Antibody variants against an archaeal cupin protein

This site asks a binder to cover nonpolar side chains on a set of strands while accommodating the acids, bases and polar loops around them. Burying a charge is costly without a suitable partner, so shape and polarity have to be solved together. The target is a cupin type-2 domain-containing protein from a Candidatus Bathyarchaeota archaeon, and the binder is an antibody Fv. All structures and binding effects here are predictions from scoring modelled interfaces, with nothing measured.

Target: MEEESMIRVLRTGRESRELLPRDATGGLKVGLTCLAPGENVGAHSTGQNEEVLVVLAGRGLLRADGGEHEISEGCVAYIGPWTEHDVVNTGDGTLAYIYVVAPVGR

Starting Fv: VH: QVQLVQSGAEVKKPGSSVKVSCKASGGIFSFMSISWVRQAPGQGLEWMGGINNYLDTTNYAQKFQGRVTITADESTSTAYMELSSLRSEDTAVYYCARDESFFGTSLFLDVWGQGTMVTVSS VL: QSVLTQPPSVSGAPGQRVTISCTGGNSINIGDNDVHWYQQLPGAAPKLLIYGSRNRRSGVPDRFSGSQSGTSASLAITGLQADDEADYYCQSSDDSLGITFFGGGTQLTVL

Co-folded model of the target and the binder:
Amino acid sequence: MEEESMIRVLRTGRESRELLPRDATGGLKVGLTCLAPGENVGAHSTGQNEEVLVVLAGRGLLRADGGEHEISEGCVAYIGPWTEHDVVNTGDGTLAYIYVVAPVGR
Amino acid sequence: QVQLVQSGAEVKKPGSSVKVSCKASGGIFSFMSISWVRQAPGQGLEWMGGINNYLDTTNYAQKFQGRVTITADESTSTAYMELSSLRSEDTAVYYCARDESFFGTSLFLDVWGQGTMVTVSS
Amino acid sequence: QSVLTQPPSVSGAPGQRVTISCTGGNSINIGDNDVHWYQQLPGAAPKLLIYGSRNRRSGVPDRFSGSQSGTSASLAITGLQADDEADYYCQSSDDSLGITFFGGGTQLTVL
């Protein structure tokens, strides 16, 4: 009850971590991903969710079955439901992005 | 590199519960899927269930439905498996393992914990 | 309910080739699903050898290979060595139920 304010402001930091857990919101999950050069997240599916990535720094590839998309600082990427994808750091520095995952059809 | 370290051995009485921990280091825990597999003495591997930390979903083998609860704590990068109403036949080594996939493949268990012996005896 | 069937044991002499089969029952369509293979040395946790039916895990010698045909998958080990003496498990999934399962395991003895 007291732990869940209607307005919450968070600083992202410099390491991968969950910022807003799904059970602390109305269904959104928000996190920060920080990848070292050459590192990837690993293939995963959105399932019955949609996802937005916001790239804060660096550059890389958003891979999906059947395609690759370059991403870099300032890019916003949308990933629809049931989409298997991966994110890979192809730059020389840290690739940092925010991800927001939300249920579809609620 | 991802490593999984499990809690220590436990001795339990029939009818009680056990909760085994699995702490991940390396990798990004928020995107990990963790399975639990047990092995009774002299027996084969038996998948119990798993958790997908990205989707926040769990799936259980039918045999364990209702007795097993799998959870994860993001702040400590730790997954848990709790088995209730223990019987002597639940005596086994319990492993956690990271589920992984490659485009076009089903999930496979690429990193394993060291195992936790749980002994159920009166 | 479905069980992956493996022979309980196989044996071979050093330098020989052995194969271990993994056969799905009526409710498991191995032809549509990947099969993964694990080695478990005595007293150790299992470790992944083959994923996606035929892909070797990094660091696994090429004398280990996997194949799949119809309702069956196989693990082949050539140039058999004493250190290959272990239990071997196949794994496959039922994607419609969101579950996975192991075969009964095969004990490999090196004579």
């Amino acid at each position: 009850m007291e732990e869940e304010s209607m307005i919450r402001v968070l600083r992202t930091g410099r390491e991968s971590r969950e910022l807003l857990p799904r059970d602390a919101t109305g269904g959104l999950k928000v996190g920060l991903t920080c990848l070292a050069p050459g590192e990837n997240v690993g293939a995963h599916s959105t399932g019955q969710n949609e996802e937005v990535l916001v790239v804060l720094a660096g550059r890389g590839l958003l891979r999906a079955d059947g395609g690759e998309h370059e991403i870099s600082e300032g890019c916003v990427a949308y990933i629809g439901p049931w989409t298997e994808h991966d994110v890979v750091n192809t730059g020389d520095g840290t690739l940092a992005y925010i991800y927001v995952v939300a249920p579809v059809g609620r | 590199q991802v490593q999984l370290v499990q809690s220590g051995a436990e001795v339990k009485k029939p009818g009680s519960s056990v909760k085994v921990s699995c702490k991940a280091s390396g990798g990004i825990f928020s995107f990990m899927s963790i399975s639990w597999v047990r092995q009774a003495p002299g027996q084969g591997l038996e998948w119990m269930g798993g958790i997908n930390n990205y989707l926040d979903t769990t799936n259980y083998a039918q045999k364990f439905q209702g007795r097993v609860t799998i959870t994860a704590d993001e702040s400590t990068s730790t997954a848990y498996m709790e088995l209730s109403s223990l019987r002597s036949e639940d005596t086994a080594v319990y492993y956690c393992a990271r589920d992984e996939s490659f485009f076009g493949t089903s999930l496979f268990l690429d990193v394993w914990g060291q195992g936790t012996m749980v002994t159920v005896s009166s | 309910q479905s069980v992956l069937t493996q022979p309980p044991s196989v044996s071979g002499a050093p330098g020989q080739r052995v194969t271990i089969s993994c056969t799905g029952g009526n409710s498991i369509n191995i032809g549509d699903n990947d099969v993964h293979w694990y080695q478990q040395l005595p007293g150790a946790a299992p470790k992944l050898l083959i994923y996606g039916s035929r892909n070797r895990r990094s660091g696994v010698p090429d004398r280990f290979s996997g194949s799949q045909s119809g309702t069956s998958a196989s693990l082949a080990i050539t140039g058999l060595q004493a250190d290959d003496e272990a239990d071997y498990y196949c794994q496959s999934s039922d994607d419609s139920l969101g579950i996975t399962f192991f075969g009964g395991g095969t004990q490999l003895t090196v004579l």

Heavy and light chain residues carry H: and L:, and target residues have no prefix. Numbering is sequential along each chain. Each design is built on the running best, initially the starting Fv.

1. L:Asp95Asn, in CDR-L3, scores level with the start and is not kept. Neither the acid nor the amide makes steady contact with the target.

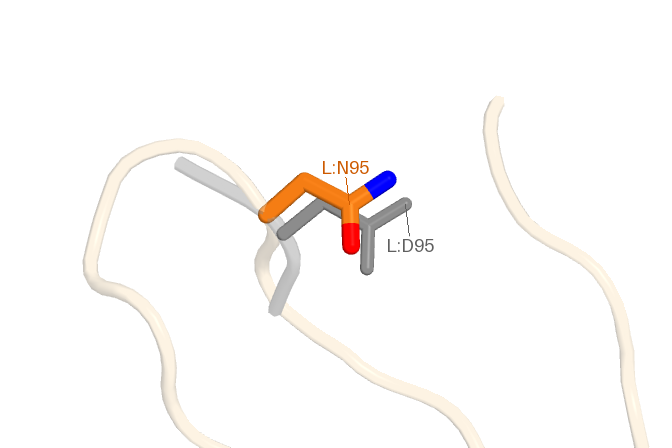
L:Asp95Asn, with the old side chain gray and the new one orange; target residues, blue in the close-ups, are too distant to appear here. The close-ups each come from a single predicted structure, whose polar contacts are dashed; the text goes by what most predictions agree on, which may be fewer bonds.

2. H:Phe103Gly, in CDR-H3, also ties with the start, which stays. The ring lies against Ala43, Arg63, Glu84, His85 and Asp86, whereas glycine offers just a backbone hydrogen bond to Glu84. H:Leu55 also leaves Thr46. The ring seems to contribute little on this largely polar patch.

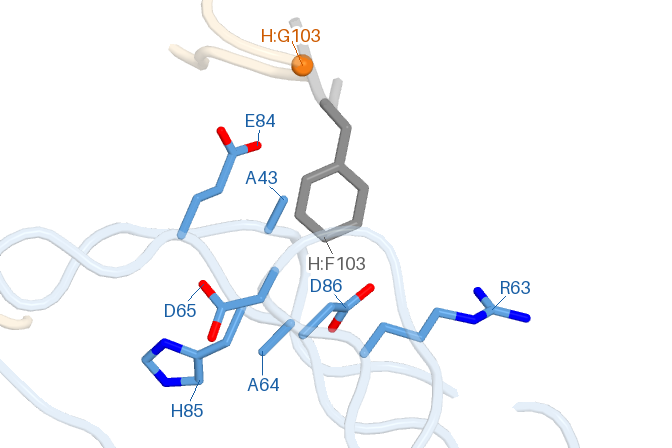
H:Phe103Gly beside Ala43, Arg63, Glu84, His85 and Asp86.

3. H:Ile28Leu in CDR-H1 and H:Glu100Arg in CDR-H3 together score above the start, giving a new running best. H:28 moves from polar Ser16 to Val41, a more natural partner for a hydrocarbon. H:100 only grazes the target, at Gly42 before and Ala43 after, though a positive charge may suit a loop near Glu84. Either swap could be responsible.

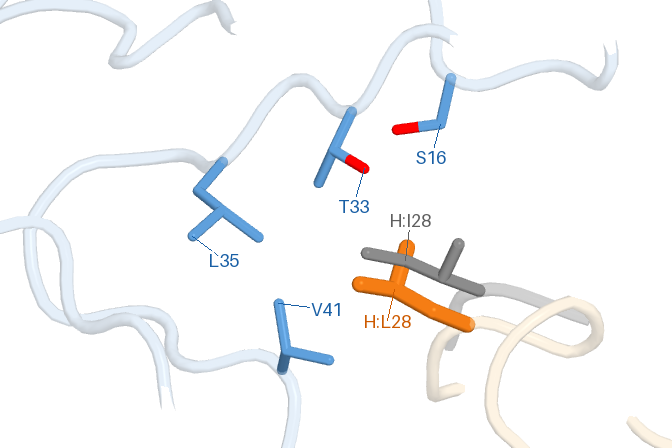
H:Ile28Leu with Ser16, Thr33, Leu35 and Val41.

4. H:Tyr54His, in CDR-H2, scores far below the running best. The tyrosine sits against His44, Thr46, Glu51 and Val101 and hydrogen-bonds to Glu51, while its backbone bonds to Arg22 and Lys29. With histidine, no reliable bound arrangement emerges. In this loop context, the shorter ring may fail to reach the same partners.

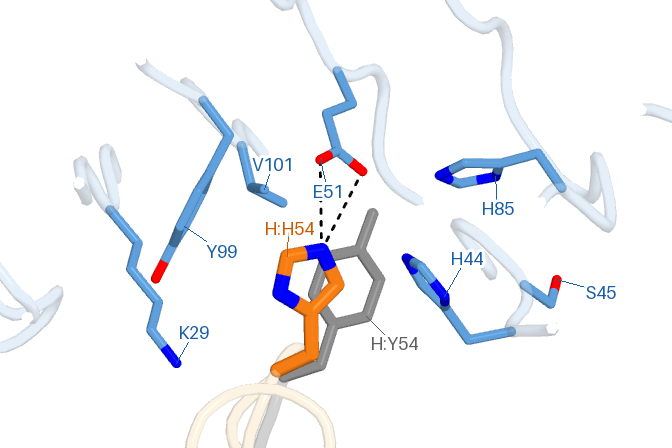
H:Tyr54His among Lys29, His44, Glu51, Tyr99 and Val101.

5. Pairing H:Phe31Tyr in CDR-H1 with H:Asp56Asn in CDR-H2 drops the score far below the running best. The phenylalanine rests on Val41, His44 and Tyr99, and the aspartate forms salt bridges with Arg22 and Lys29. The variant's placement is uncertain, so a crowded hydroxyl and the lost charge are both only possible causes.

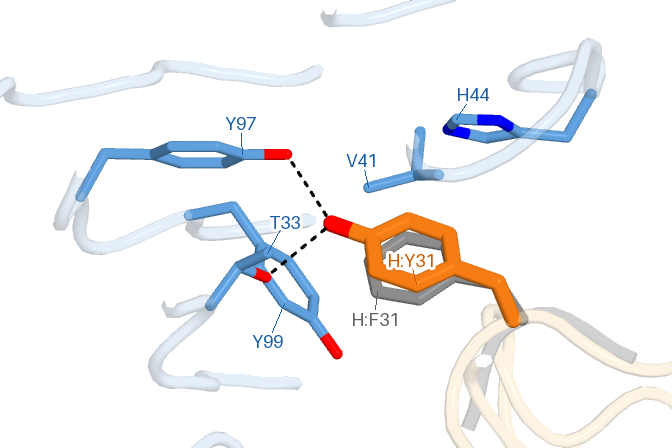
H:Phe31Tyr near Thr33, Val41, His44, Tyr97 and Tyr99.

6. With H:Ser30Gly in CDR-H1 and H:Leu55Phe in CDR-H2, the design falls far below the running best. The serine brushes Lys29 and Tyr99, and the leucine leans on Thr46. The variant cannot be placed with confidence. Glycine may loosen its loop, or the ring may be too bulky beside Thr46.

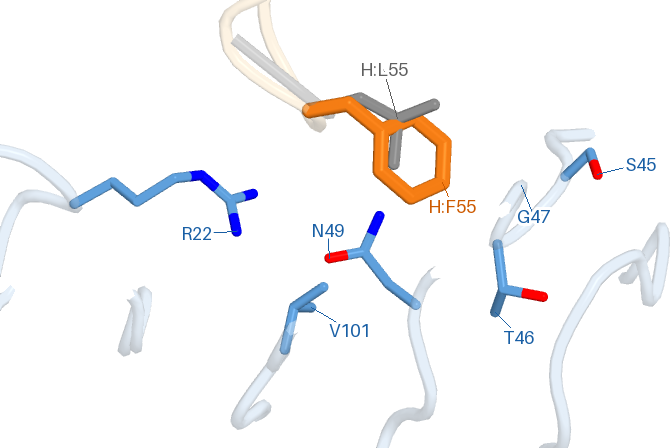
H:Leu55Phe, overlaid on the earlier pose, near Arg22, Thr46 and Asn49.

7. H:Phe102Pro and H:Phe103Lys, both in CDR-H3, score above the running best and are carried forward. H:102 skims Glu84 before and after. Lysine gives up the ring's contacts with Ala43, Arg63 and His85 but keeps the packing and backbone bond at Glu84, while H:Ser101 loses its bond to that residue. Proline may stiffen the loop and lysine may suit the nearby acids, though the contacts alone do not explain the gain.

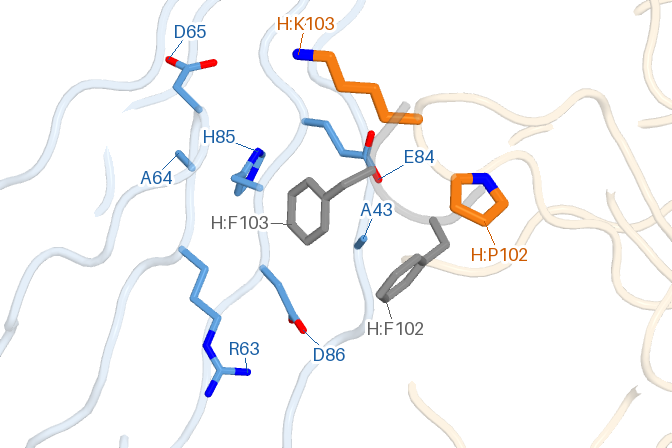
H:Phe102Pro and H:Phe103Lys beside Ala43, Arg63, Asp65, Glu84 and His85.

8. H:Asn52Asp in CDR-H2, H:Pro102Ser, H:Lys103Leu and L:Thr100Ile in CDR-L3 score about even with the running best and are set aside. H:52 and L:100 remain without steady contacts, and H:102 stays peripheral. Leucine covers Ala43, Glu84 and His85. The backbone bond from H:103 to Glu84 goes, but bonds from H:Ser101 and H:Gly104 appear, perhaps compensating.

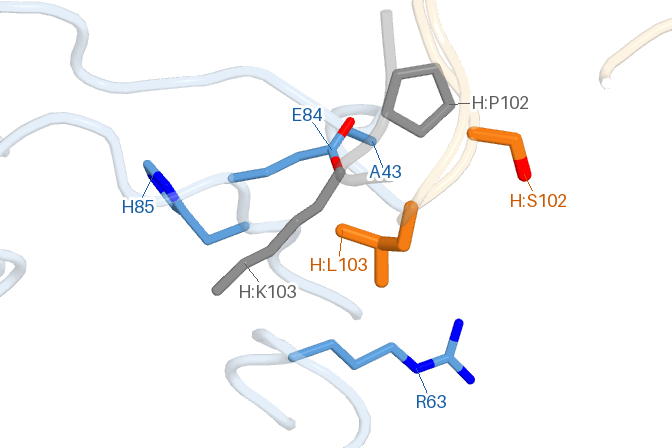
H:Pro102Ser and H:Lys103Leu in an overlay with Ala43, Arg63, Glu84 and His85.

9. H:Asp56Asn with H:Lys103Ala scores below the running best. Asparagine trades the salt bridges to Arg22 and Lys29 for hydrogen bonds to Glu18 and the Arg22 backbone. Alanine keeps the backbone bond to Glu84 but loses the packing there. Extra contacts elsewhere, with Thr33, Tyr99 and Asn49, do not make up the difference. Removing either charge could be the cost.

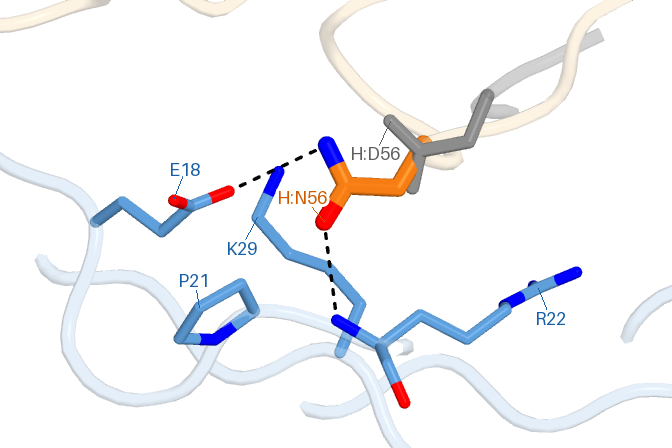
H:Asp56Asn with Glu18, Pro21, Arg22 and Lys29.

10. H:Tyr54Glu plus H:Leu55Ile lands far below the running best, and no dependable complex is modelled. Glutamate would put a negative charge where the tyrosine bonds to Glu51, an unpromising match. Isoleucine's branching near the backbone could also disturb the fit at Thr46.

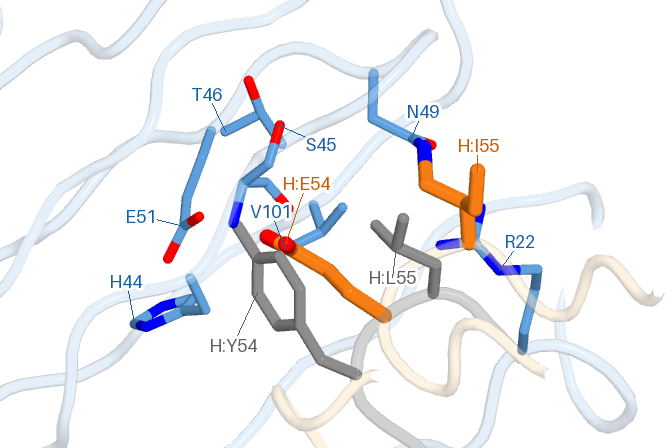
H:Tyr54Glu and H:Leu55Ile near His44, Thr46, Glu51 and Val101.

11. H:Ser101Leu, in CDR-H3, scores above the running best and replaces it. The serine has no steady contact at this stage. Leucine reaches Ser45 and Trp82, and its backbone bonds to Glu84 as that of H:Lys103 lets go. H:Arg100 settles against Ala43 and Glu84, H:Leu55 reaches Asn49, and the framework residue H:Glu74 moves away from the like charge of Glu18. The single swap earns the credit, plausibly by covering the tryptophan and reseating the loop.

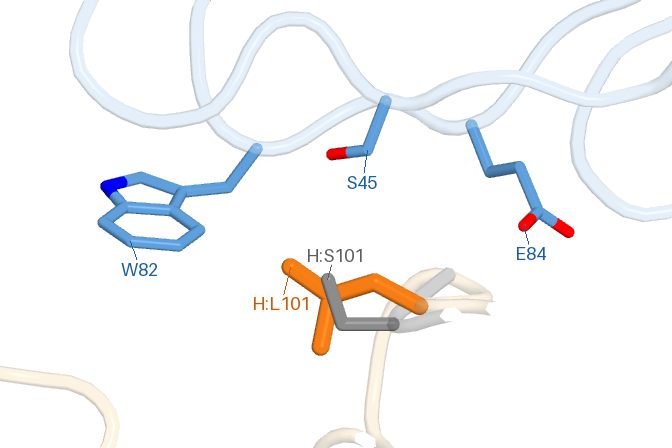
H:Ser101Leu in an overlay with Ser45, Trp82 and Glu84.

12. Combining H:Lys103Leu with L:Ile99Leu in CDR-L3 gives a score below the running best. L:99 has no steady contact in either form. The lysine hovers by Asp65, Trp82, Thr83 and Glu84, while leucine packs against Glu84 and H:Arg100 loses its packing and salt bridge there. H:Glu74 returns to Glu18, although it also pairs with Lys29. Leucine is tolerated in design 8, so any cost here may come from displacing the newly seated arginine.

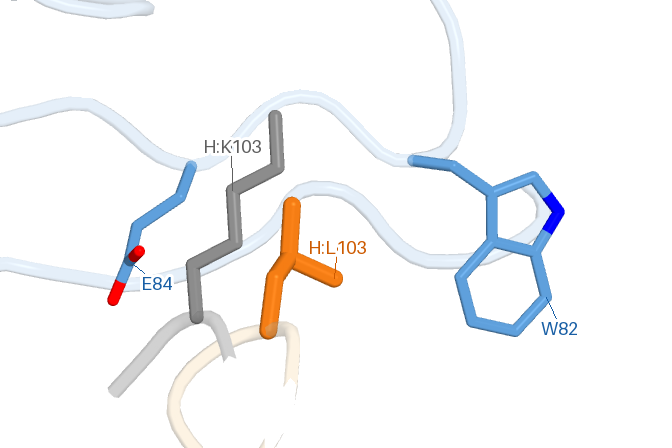
H:Lys103Leu in an overlay with Trp82 and Glu84.

13. H:Asp56Asn and H:Arg100Met put the design far below the running best. Asparagine stays against Arg22 and Lys29 without the salt bridges. Methionine retains none of the arginine's contacts with Ala43 and Glu84, and H:Leu101 comes off Ser45 and Trp82. Losing charge pairs in both loops probably loosens the whole interface.

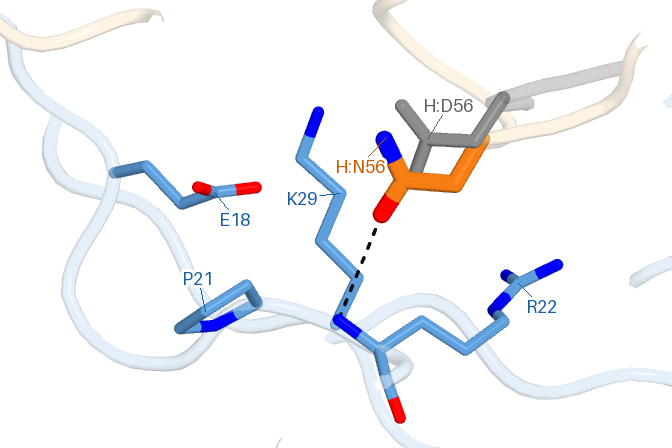
H:Asp56Asn beside Glu18, Pro21, Arg22 and Lys29.

14. H:Leu28Phe, together with H:Asn52Asp, H:Asn53Leu and H:Tyr54His in CDR-H2, scores above the running best, and all are carried forward. Phenylalanine extends the Val41 contact to Leu35, Glu39 and Asn40. H:52 still lacks a steady contact, and H:53 keeps its backbone bond to Lys29. Histidine preserves the bonds to Glu51 and Lys29 and packs against His44, Tyr99 and Val101. H:Asp56 loses its salt bridge to Arg22. Since histidine alone scores far lower in design 4, its changed surroundings presumably accommodate it, but no swap can be credited individually.

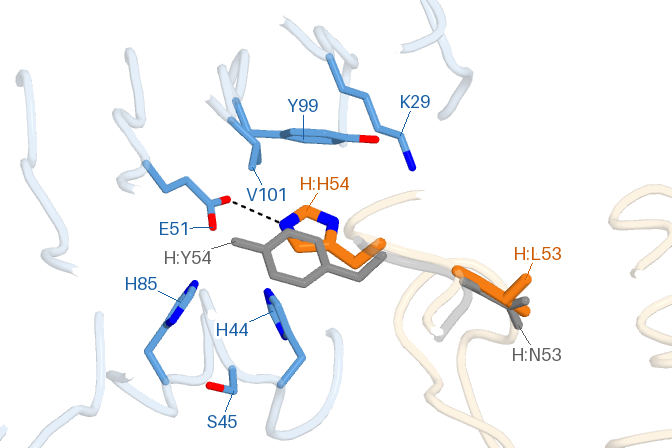
H:Asn53Leu and H:Tyr54His with Lys29, His44, Glu51, Tyr99 and Val101.

15. H:Phe28Leu, H:Leu55Phe, H:Asp56Val and H:Leu101Phe score far below the running best, with no trustworthy pose. They shrink the side chain on Leu35 and Val41, remove the charge facing Lys29, and put rings where leucines fit against Thr46 and Trp82. Any of these could contribute.

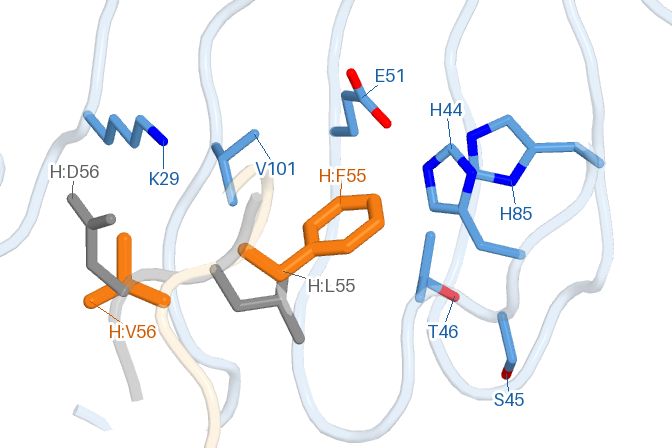
H:Leu55Phe and H:Asp56Val near Lys29, His44, Ser45, Thr46 and Glu51.

16. H:Phe28Leu with H:Leu55Gln also comes in far below the running best. H:28 retreats to Val41 alone. Glutamine keeps the leucine's contacts and adds hydrogen bonds to Asn49 and the Ser45 backbone, and H:Asp56 regains its salt bridge to Arg22. These polar gains apparently cannot offset lost nonpolar burial at one or both positions.

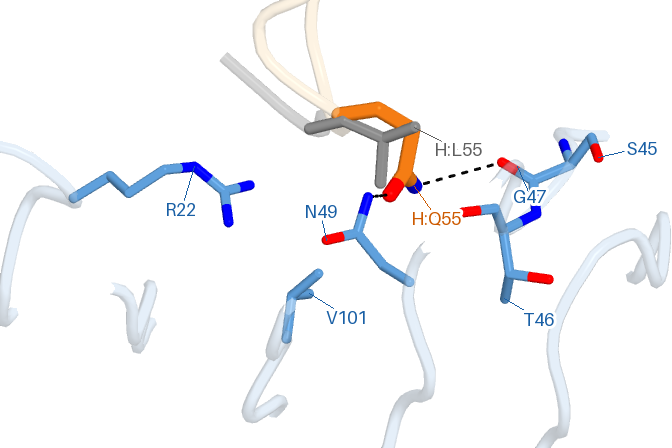
H:Leu55Gln among Arg22, Ser45, Thr46 and Asn49.

17. L:Asp95Asn, on this background, scores much the same as the running best and is not kept. Asparagine now touches Trp82, where aspartate has no steady contact, but to no evident benefit.

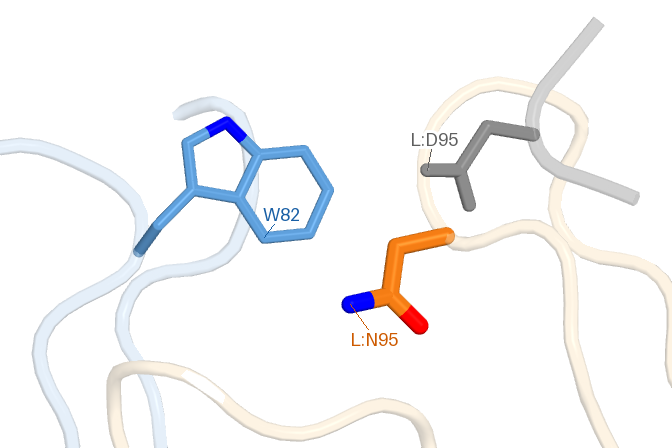
L:Asp95Asn in an overlay with Trp82.

Design 14 is the best overall, scoring far above the start with a confidently modelled interface. It carries H:Ile28Phe, H:Asn52Asp, H:Asn53Leu, H:Tyr54His, H:Glu100Arg, H:Ser101Leu, H:Phe102Pro and H:Phe103Lys.

Final Fv: VH: QVQLVQSGAEVKKPGSSVKVSCKASGGFFSFMSISWVRQAPGQGLEWMGGIDLHLDTTNYAQKFQGRVTITADESTSTAYMELSSLRSEDTAVYYCARDRLPKGTSLFLDVWGQGTMVTVSS VL: QSVLTQPPSVSGAPGQRVTISCTGGNSINIGDNDVHWYQQLPGAAPKLLIYGSRNRRSGVPDRFSGSQSGTSASLAITGLQADDEADYYCQSSDDSLGITFFGGGTQLTVL

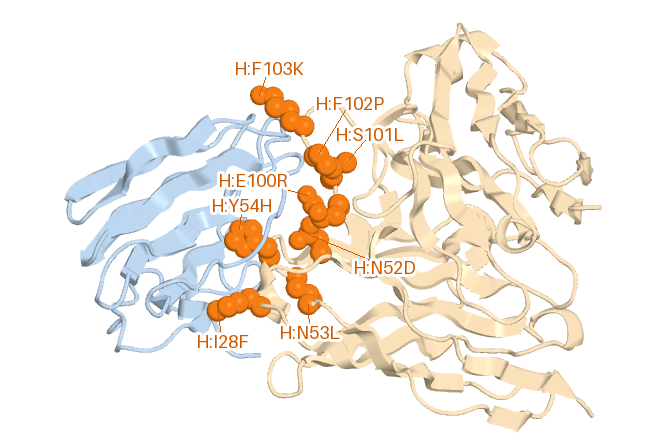
The final complex, with the target pale blue, the binder pale orange and side chains that differ from the start as orange spheres.

The predictions favor a heavy chain interface that combines nonpolar packing with well-placed charges. Leucine at H:101, against Ser45 and Trp82, is the one gain isolated by a single swap. The best model also has phenylalanines at H:28 and H:31 around Val41, leucine at H:55 against Thr46 and Asn49, and a ring at H:54 that hydrogen-bonds to Glu51, whether tyrosine or, in the right context, histidine. Charges pair H:Asp56 with Lys29, H:Arg100 with Glu84 and, less critically, H:Lys103 with Asp65.

The predictions argue against an acid at H:54, neutralizing H:56 or H:100, and replacing H:Leu55, although each is tested only alongside other swaps. An aromatic ring at H:103 appears dispensable, and the light chain swaps tried bring no predicted gain.